The starting design is a 94-residue minibinder with four helices, set against an EAL domain-containing protein from Streptomyces benahoarensis.

Target sequence: MPAWRDRLRFAYRPVVNLATGTVVALEMLARPECGDVLAAARHSPGLHAELAALAVRAADRQEVLLPLHLNVYATTVAAEPGLTALCKAVHDAGRRPWEITLDIGGPFSGVPHPARGEGVALLREEGYRVCVARRPGTGRRRPRWPR

Starting design: EDIESMADKLFALIIRKARKNGMDYITFSDVIEAAAKILSKNIGMSVEELEKIFYKQLEEGSEDVTDDDGNPLGAIADFLKSLLRLLLEVLRRR

The predicted pose of the binder on its target:
Amino acid sequence: MPAWRDRLRFAYRPVVNLATGTVVALEMLARPECGDVLAAARHSPGLHAELAALAVRAADRQEVLLPLHLNVYATTVAAEPGLTALCKAVHDAGRRPWEITLDIGGPFSGVPHPARGEGVALLREEGYRVCVARRPGTGRRRPRWPR
Amino acid sequence: EDIESMADKLFALIIRKARKNGMDYITFSDVIEAAAKILSKNIGMSVEELEKIFYKQLEEGSEDVTDDDGNPLGAIADFLKSLLRLLLEVLRRR
């Protein structure tokens, strides 16, 4: 068993409703001892799905009941094996898709736009909340979340 | 020098801009991105450099889980103060 899995920790940060000032979810951030795992996950949808699964399992062990925000790479969303693994990990942890918000970030270069678009549509069809980071140079600013 | 006063002004500006832009909620990542954009205009560091530093601080923070925080906006404000303290340490070493 790779040692980095046992050393992987997550920070939990509140997501705050601006109208009410209340916590509505927790943003999860990976804290691996070695940055190589995070860098590798940018190009490995399978590894990234495993990181997401570990995040959801960690929240379950901590008895977190709040919805979760997960930061995911566009490469993972654009690759069907990564999507399948992510969805399975959420289900296996006993979470419903509507409890999960996926904040999709870059890198976007080298990711086919139609494949990413299909991945986003599939995730939303499954009941996930999906936010895509605003891109420079689009001519119109979009809210960073949720649309 | 009064880091807390600067942090309070920056926090108020970030929250005002977020509300004006129609954001329903705010994350610590959003605070980092907003702070980096504002601060890069006032110091000799790029947004990318500032975000890298600030994300490291966020990732190294407490692992404690919270289901309820009696002052969630205050927690964001305190995080922003920690970012400014870190930034001043980095600038002092240059």
């Amino acid at each position: 068993m790779p040692a980095w899995r046992d050393r992987l920790r997550f920070a939990y940060r509140p997501v705050v409703n601006l109208a009410t000032g209340t916590v509505v979810a927790l943003e999860m951030l990976a804290r691996p001892e070695c940055g190589d795992v995070l860098a590798a996950a940018r190009h490995s949808p399978g590894l990234h799905a495993e990181l997401a699964a570990l995040a959801v399992r960690a929240a379950d062990r901590q008895e977190v009941l709040l919805p979760l925000h997960l930061n995911v790479y566009a490469t993972t969303v654009a690759a069907e094996p990564g999507l399948t693994a992510l969805c399975k990990a959420v289900h296996d942890a006993g979470r419903r898709p509507w409890e999960i918000t996926l904040d999709i970030g870059g890198p976007f270069s080298g990711v086919p736009h139609p494949a990413r678009g299909e991945g986003v549509a599939l995730l939303r069809e499954e009941g996930y909340r999906v936010c895509v980071a605003r891109r420079p140079g689009t001519g119109r600013r979009r809210p960073r979340w949720p649309r | 020098e009064d880091i807390e006063s600067m942090a309070d002004k920056l926090f108020a500006l970030i929250i005002r801009k977020a509300r004006k832009n129609g954001m329903d909620y705010i994350t610590f990542s959003d605070v980092i991105e907003a702070a980096a954009k504002i601060l890069s205009k006032n110091i000799g560091m790029s947004v990318e450099e500032l975000e890298k530093i600030f994300y490291k601080q966020l990732e190294e923070g407490s692992e404690d889980v919270t289901d309820d925080d009696g002052n969630p906006l205050g927690a964001i404000a305190d995080f922003l103060k920690s970012l400014l303290r870190l930034l001043l340490e980095v600038l002092r070493r240059r």

The binder's first loop pairs its backbone with the target's Val16 and Leu18. Its third helix and the following loop meet the target's Arg13 and Arg31, while its fourth helix rests on the target's Val16. Nothing here is measured: the structures and all effects on binding are model predictions.

The first round puts serine in place of Thr27, which is predicted to be advantageous and gives the working design. Threonine packs against the target's Val15, whereas serine, a methyl group smaller, only grazes it. The contacts do not explain the gain.

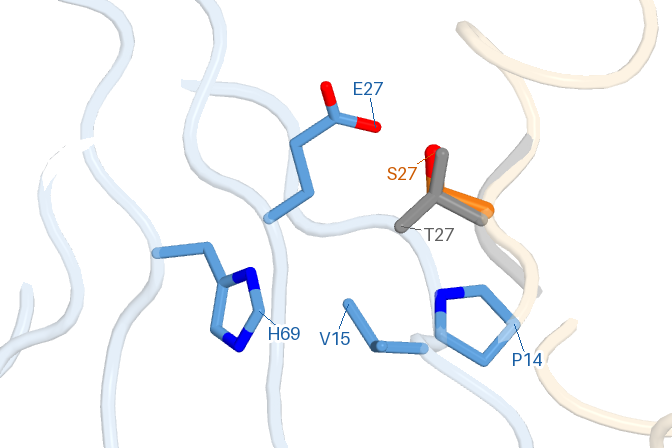
Serine in place of Thr27 near the target's Val15 and Glu27, with the old side chain gray, the new orange and target residues blue. In every panel, a dashed line is a polar contact in that particular model; some don't hold up in repeat predictions, and the text doesn't count them.

Serine in place of both Tyr25 and Lys37, with methionine in place of Glu59, is superior by the score, and all three are kept. The binder shifts, and position 25 gives up most of its packing around the target's Val15. Position 37 makes no lasting contact either way, and methionine retains glutamate's contacts with the target's Arg31 and Pro32. No single substitution can be credited.

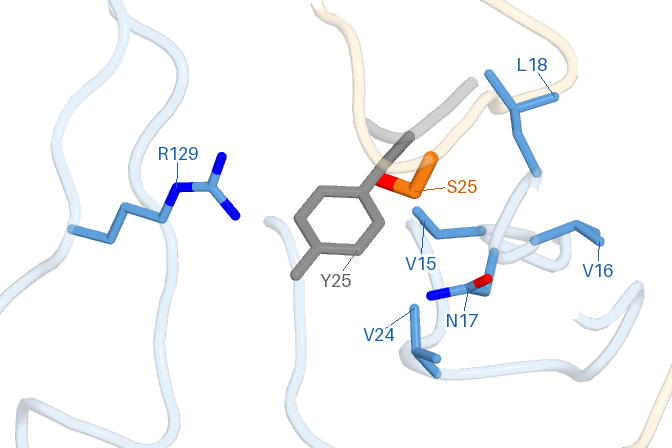
Serine in place of Tyr25, beside the target's Val15 to Leu18.

Next come alanine in place of Ser29, leucine in place of Met59 and threonine in place of Val65, together predicted to be damaging and set aside. Leucine adds packing on the target's Leu29, and position 65 stays peripheral. Alanine cannot hydrogen-bond to the target's Glu27 as serine does, a plausible cost.

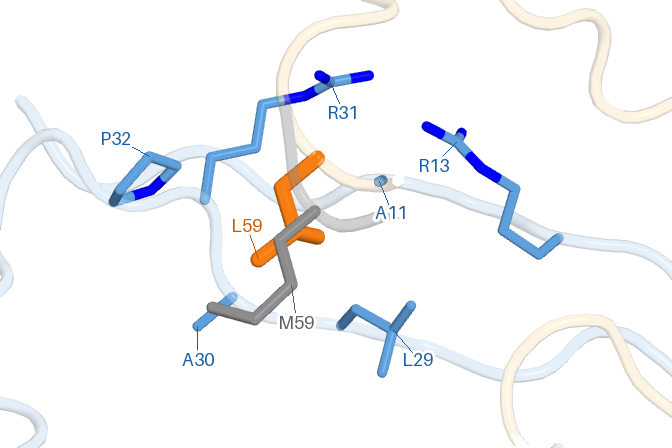
Leucine in place of Met59, near the target's Leu29, Arg31 and Pro32.

With alanine in place of Lys17 and methionine in place of Asp69, the binder is superior by the score and becomes the working design. Alanine packs on the target's Pro146 as well as Trp145, and methionine reaches the target's Val23, where aspartate had no stable contact. Both exchange charge for nonpolar surface, which may suit these hydrophobic partners. The pose also moves, and the binder's Gln57, Glu60 and Ser62 gain polar contacts with the target's Arg13, Arg31 and Tyr12, respectively.

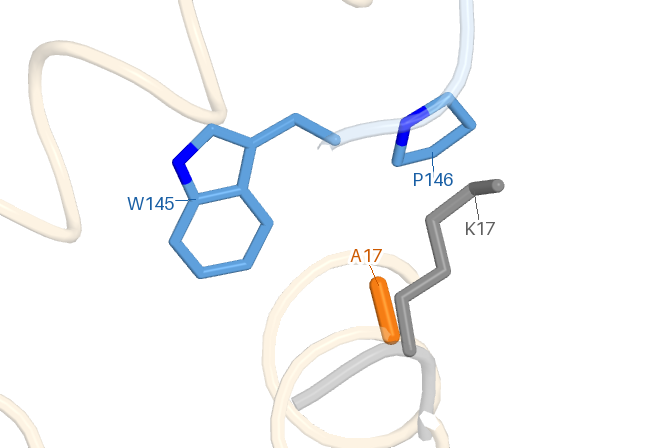
Alanine in place of Lys17, against the target's Trp145 and Pro146.

Glycine in place of Ser27 and leucine in place of Glu63 are jointly inferior by the score, so neither stays. Glycine, like serine, makes little contact. Leucine still packs on the target's Arg9 and Arg31 but cannot form glutamate's salt bridges with them, probably part of the penalty.

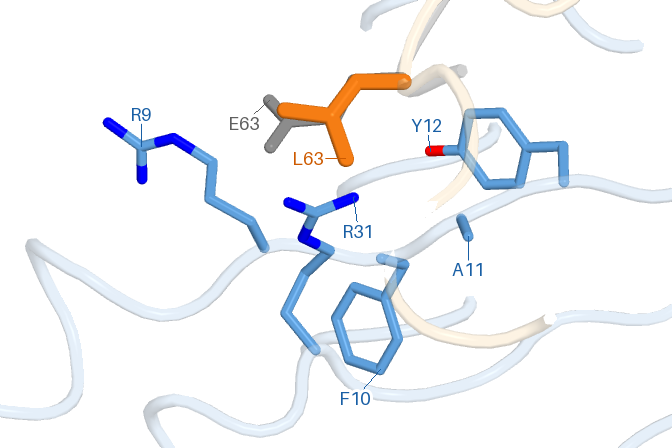
Leucine in place of Glu63, near the target's Arg9 and Arg31.

Alanine in place of Glu33, in the second helix, is predicted to be tolerated, without displacing the working design. A salt bridge to the target's Arg142 disappears, suggesting that this charge pair contributes little.

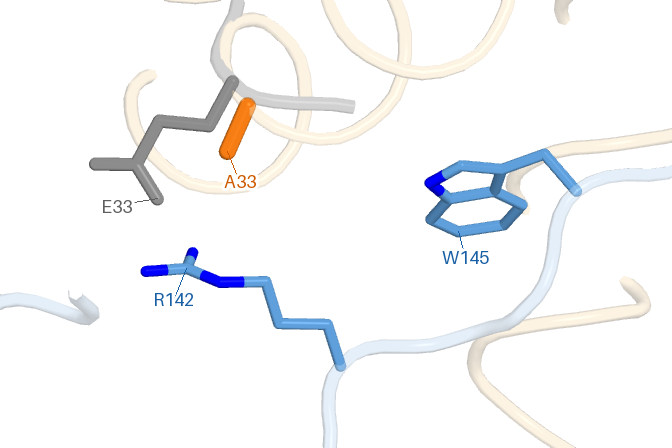
Alanine in place of Glu33, with the target's Arg142 and Trp145.

The following round combines tryptophan in place of Phe28, isoleucine in place of Glu33 and glutamine in place of Leu58; the set is predicted to be damaging and is dropped. Tryptophan keeps phenylalanine's contact with the target's Arg13 but loses Pro14, perhaps because the larger ring fits poorly. Glutamine trades packing on the target's Arg13 for a hydrogen bond to Glu27, and isoleucine forfeits the Arg142 salt bridge.

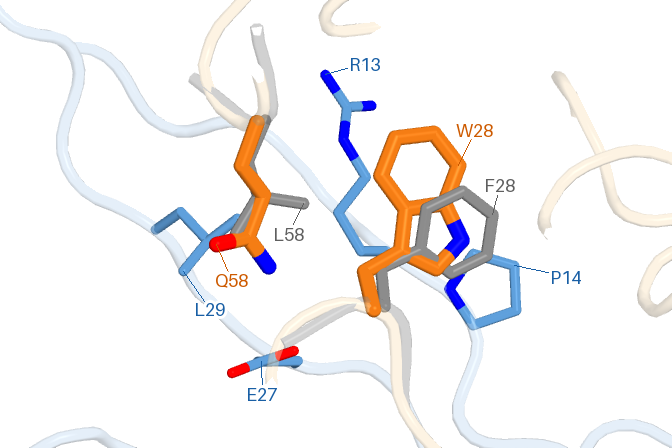
Glutamine in place of Leu58 and tryptophan in place of Phe28, around the target's Arg13 and Pro14.

Alanine in place of Leu58 leaves the score about level, and leucine stays. Packing on the target's Arg13 and Leu29 is lost while the backbone hydrogen bond to Arg13 survives, so side-chain bulk here appears dispensable.

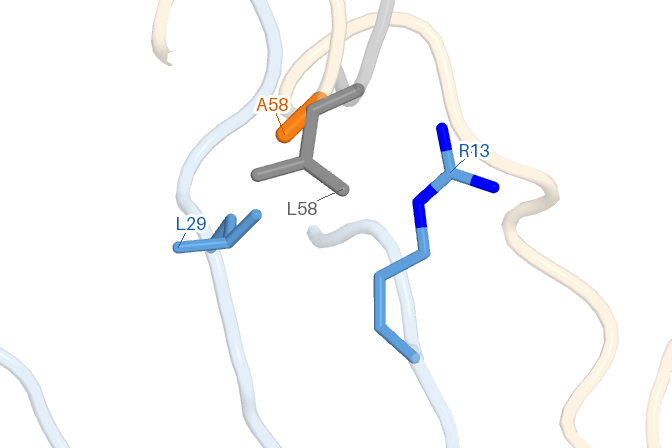
Alanine in place of Leu58, beside the target's Arg13 and Leu29.

Lysine in place of Asp24, leucine in place of Glu33 and phenylalanine in place of Leu58 are predicted to be tolerated as a group, and the working design stands. Position 24 bonds to the target's Leu18 through its backbone, which may be why a charge reversal is accommodated. Leucine exchanges the salt bridge for packing on the target's Arg134, and phenylalanine extends to the target's Ala11 and Glu27, without net benefit.

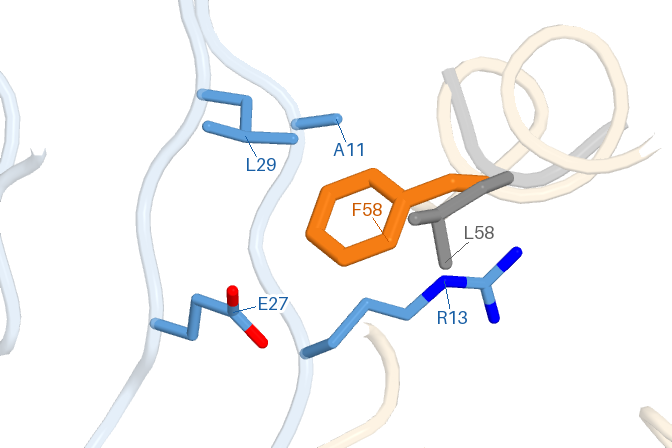
Phenylalanine in place of Leu58, among the target's Ala11, Arg13, Glu27 and Leu29.

Glycine in place of Asn21 makes little predicted difference and is not adopted. Asparagine packs on the target's Pro143 and hydrogen-bonds to the Arg144 backbone. Glycine does neither, so these contacts seem expendable.

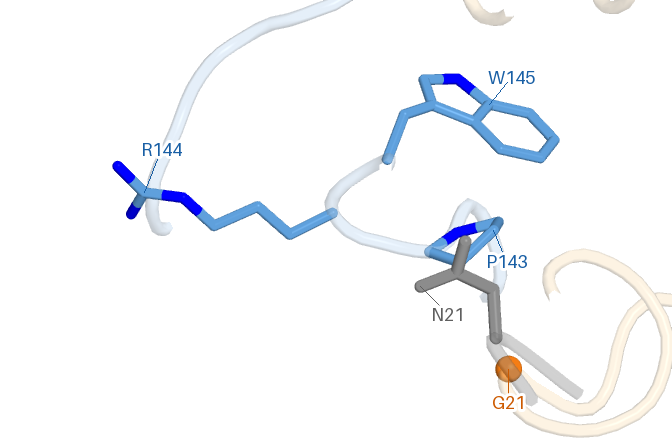
Glycine in place of Asn21, near the target's Pro143 and Arg144.

A round with glycine in place of Ser25 and serine in place of Val65 is far inferior by the score and is discarded. Since the shift in pose, valine has been packing on the target's Tyr12, Leu26, Gln62 and Val64; the small, polar serine holds none of them. Position 25 makes scant contact either way, although glycine might loosen the loop that pairs with the target.

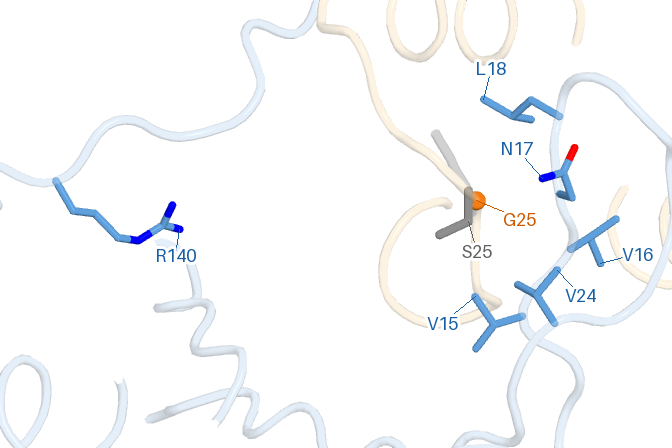
Glycine in place of Ser25, alongside the target's Val15 to Leu18.

Threonine in place of both Ser27 and Ser29, with proline in place of Leu58, is predicted to be severely damaging, and none is retained. Position 27 regains packing on the target's Val15, and position 29 preserves its hydrogen bonds to the target's Glu27. Proline loses all of leucine's contacts, including the backbone bond to the target's Arg13. Since alanine is tolerated there, distortion of the third helix is a likely contributor, though the first round also disfavors Thr27.

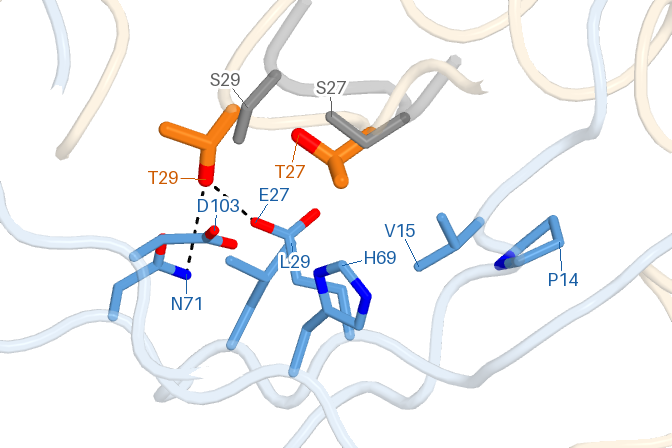
Threonine in place of Ser27 and Ser29, near the target's Val15 and Glu27.

Glycine in place of Ile38, phenylalanine in place of Ser62 and leucine in place of Val65 give a design inferior by the score, which is not pursued. Glycine loses packing on the target's Pro146, and position 62 loses its backbone pairing with the target's Tyr12. Leucine keeps the target's Leu26 and Val64 but not Tyr12 or Gln62, hinting that shape matters alongside hydrophobicity.

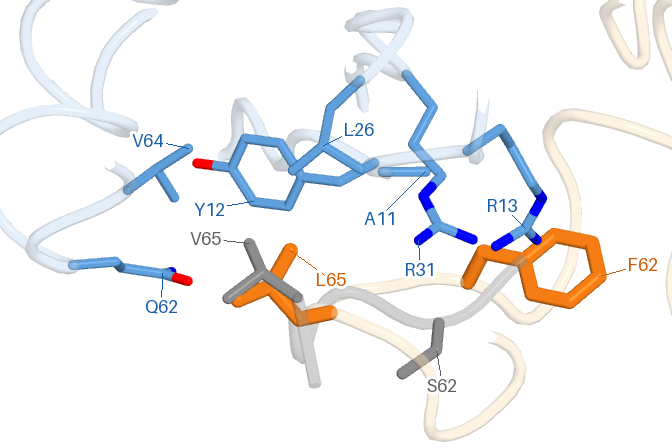
Leucine in place of Val65 and phenylalanine in place of Ser62, around the target's Tyr12, Leu26 and Val64.

Threonine in place of Ser29, glycine in place of Glu60 and serine in place of Val65 are predicted to be damaging together and are left behind. Threonine retains a side-chain hydrogen bond to the target's Glu27. Glycine meets the target's Arg31 with a backbone bond instead of a salt bridge, and serine again sheds valine's packing, a possible cause of the decline.

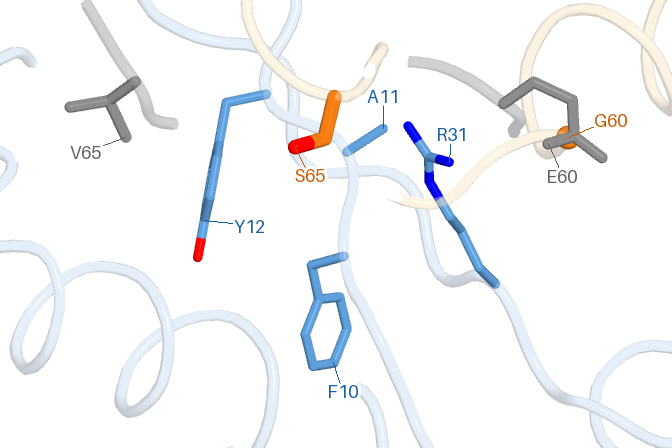
Serine in place of Val65 and glycine in place of Glu60, near the target's Tyr12 and Arg31, with the old binder laid onto the new pose.

Histidine in place of Phe28 is inferior by the score, so phenylalanine remains. Both rings pack on the target's Arg13 and Pro14, but with histidine the binder's Gln57 loses its bond to Arg13 and Glu60 its salt bridge. The smaller, more polar ring may be a poorer anchor.

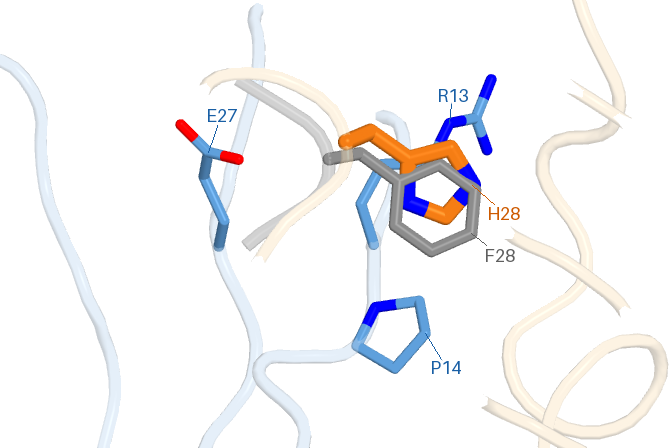
Histidine in place of Phe28, against the target's Arg13 and Pro14.

The best design overall is the working design from the fourth round, carrying Ala17, Ser25, Ser27, Ser37, Met59 and Met69. It is far superior to the start by the score, and its interface is predicted with confidence.

Final design: EDIESMADKLFALIIRAARKNGMDSISFSDVIEAAASILSKNIGMSVEELEKIFYKQLMEGSEDVTDDMGNPLGAIADFLKSLLRLLLEVLRRR

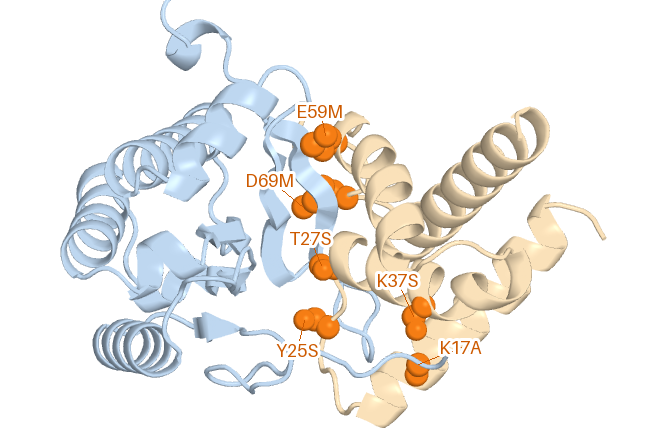
The final complex, with the target pale blue, the binder pale orange and side chains that differ from the start as orange spheres.

For this target, the predictions favor backbone pairing with its Tyr12, Val16 and Leu18, phenylalanine at binder position 28 against its Arg13 and Pro14, and serine rather than threonine at binder position 27. Evidence from combined substitutions points to valine at binder position 65, a hydroxyl at 29 for the target's Glu27, glutamate at 63 for its Arg9 and Arg31, and nonpolar side chains at 17 and 69. Binder positions 21, 24 and 33 appear permissive, as does side-chain size at 58. The predictions weigh against histidine at 28 and, less directly, against proline at 58, glycine at 25 and a small polar residue at 65.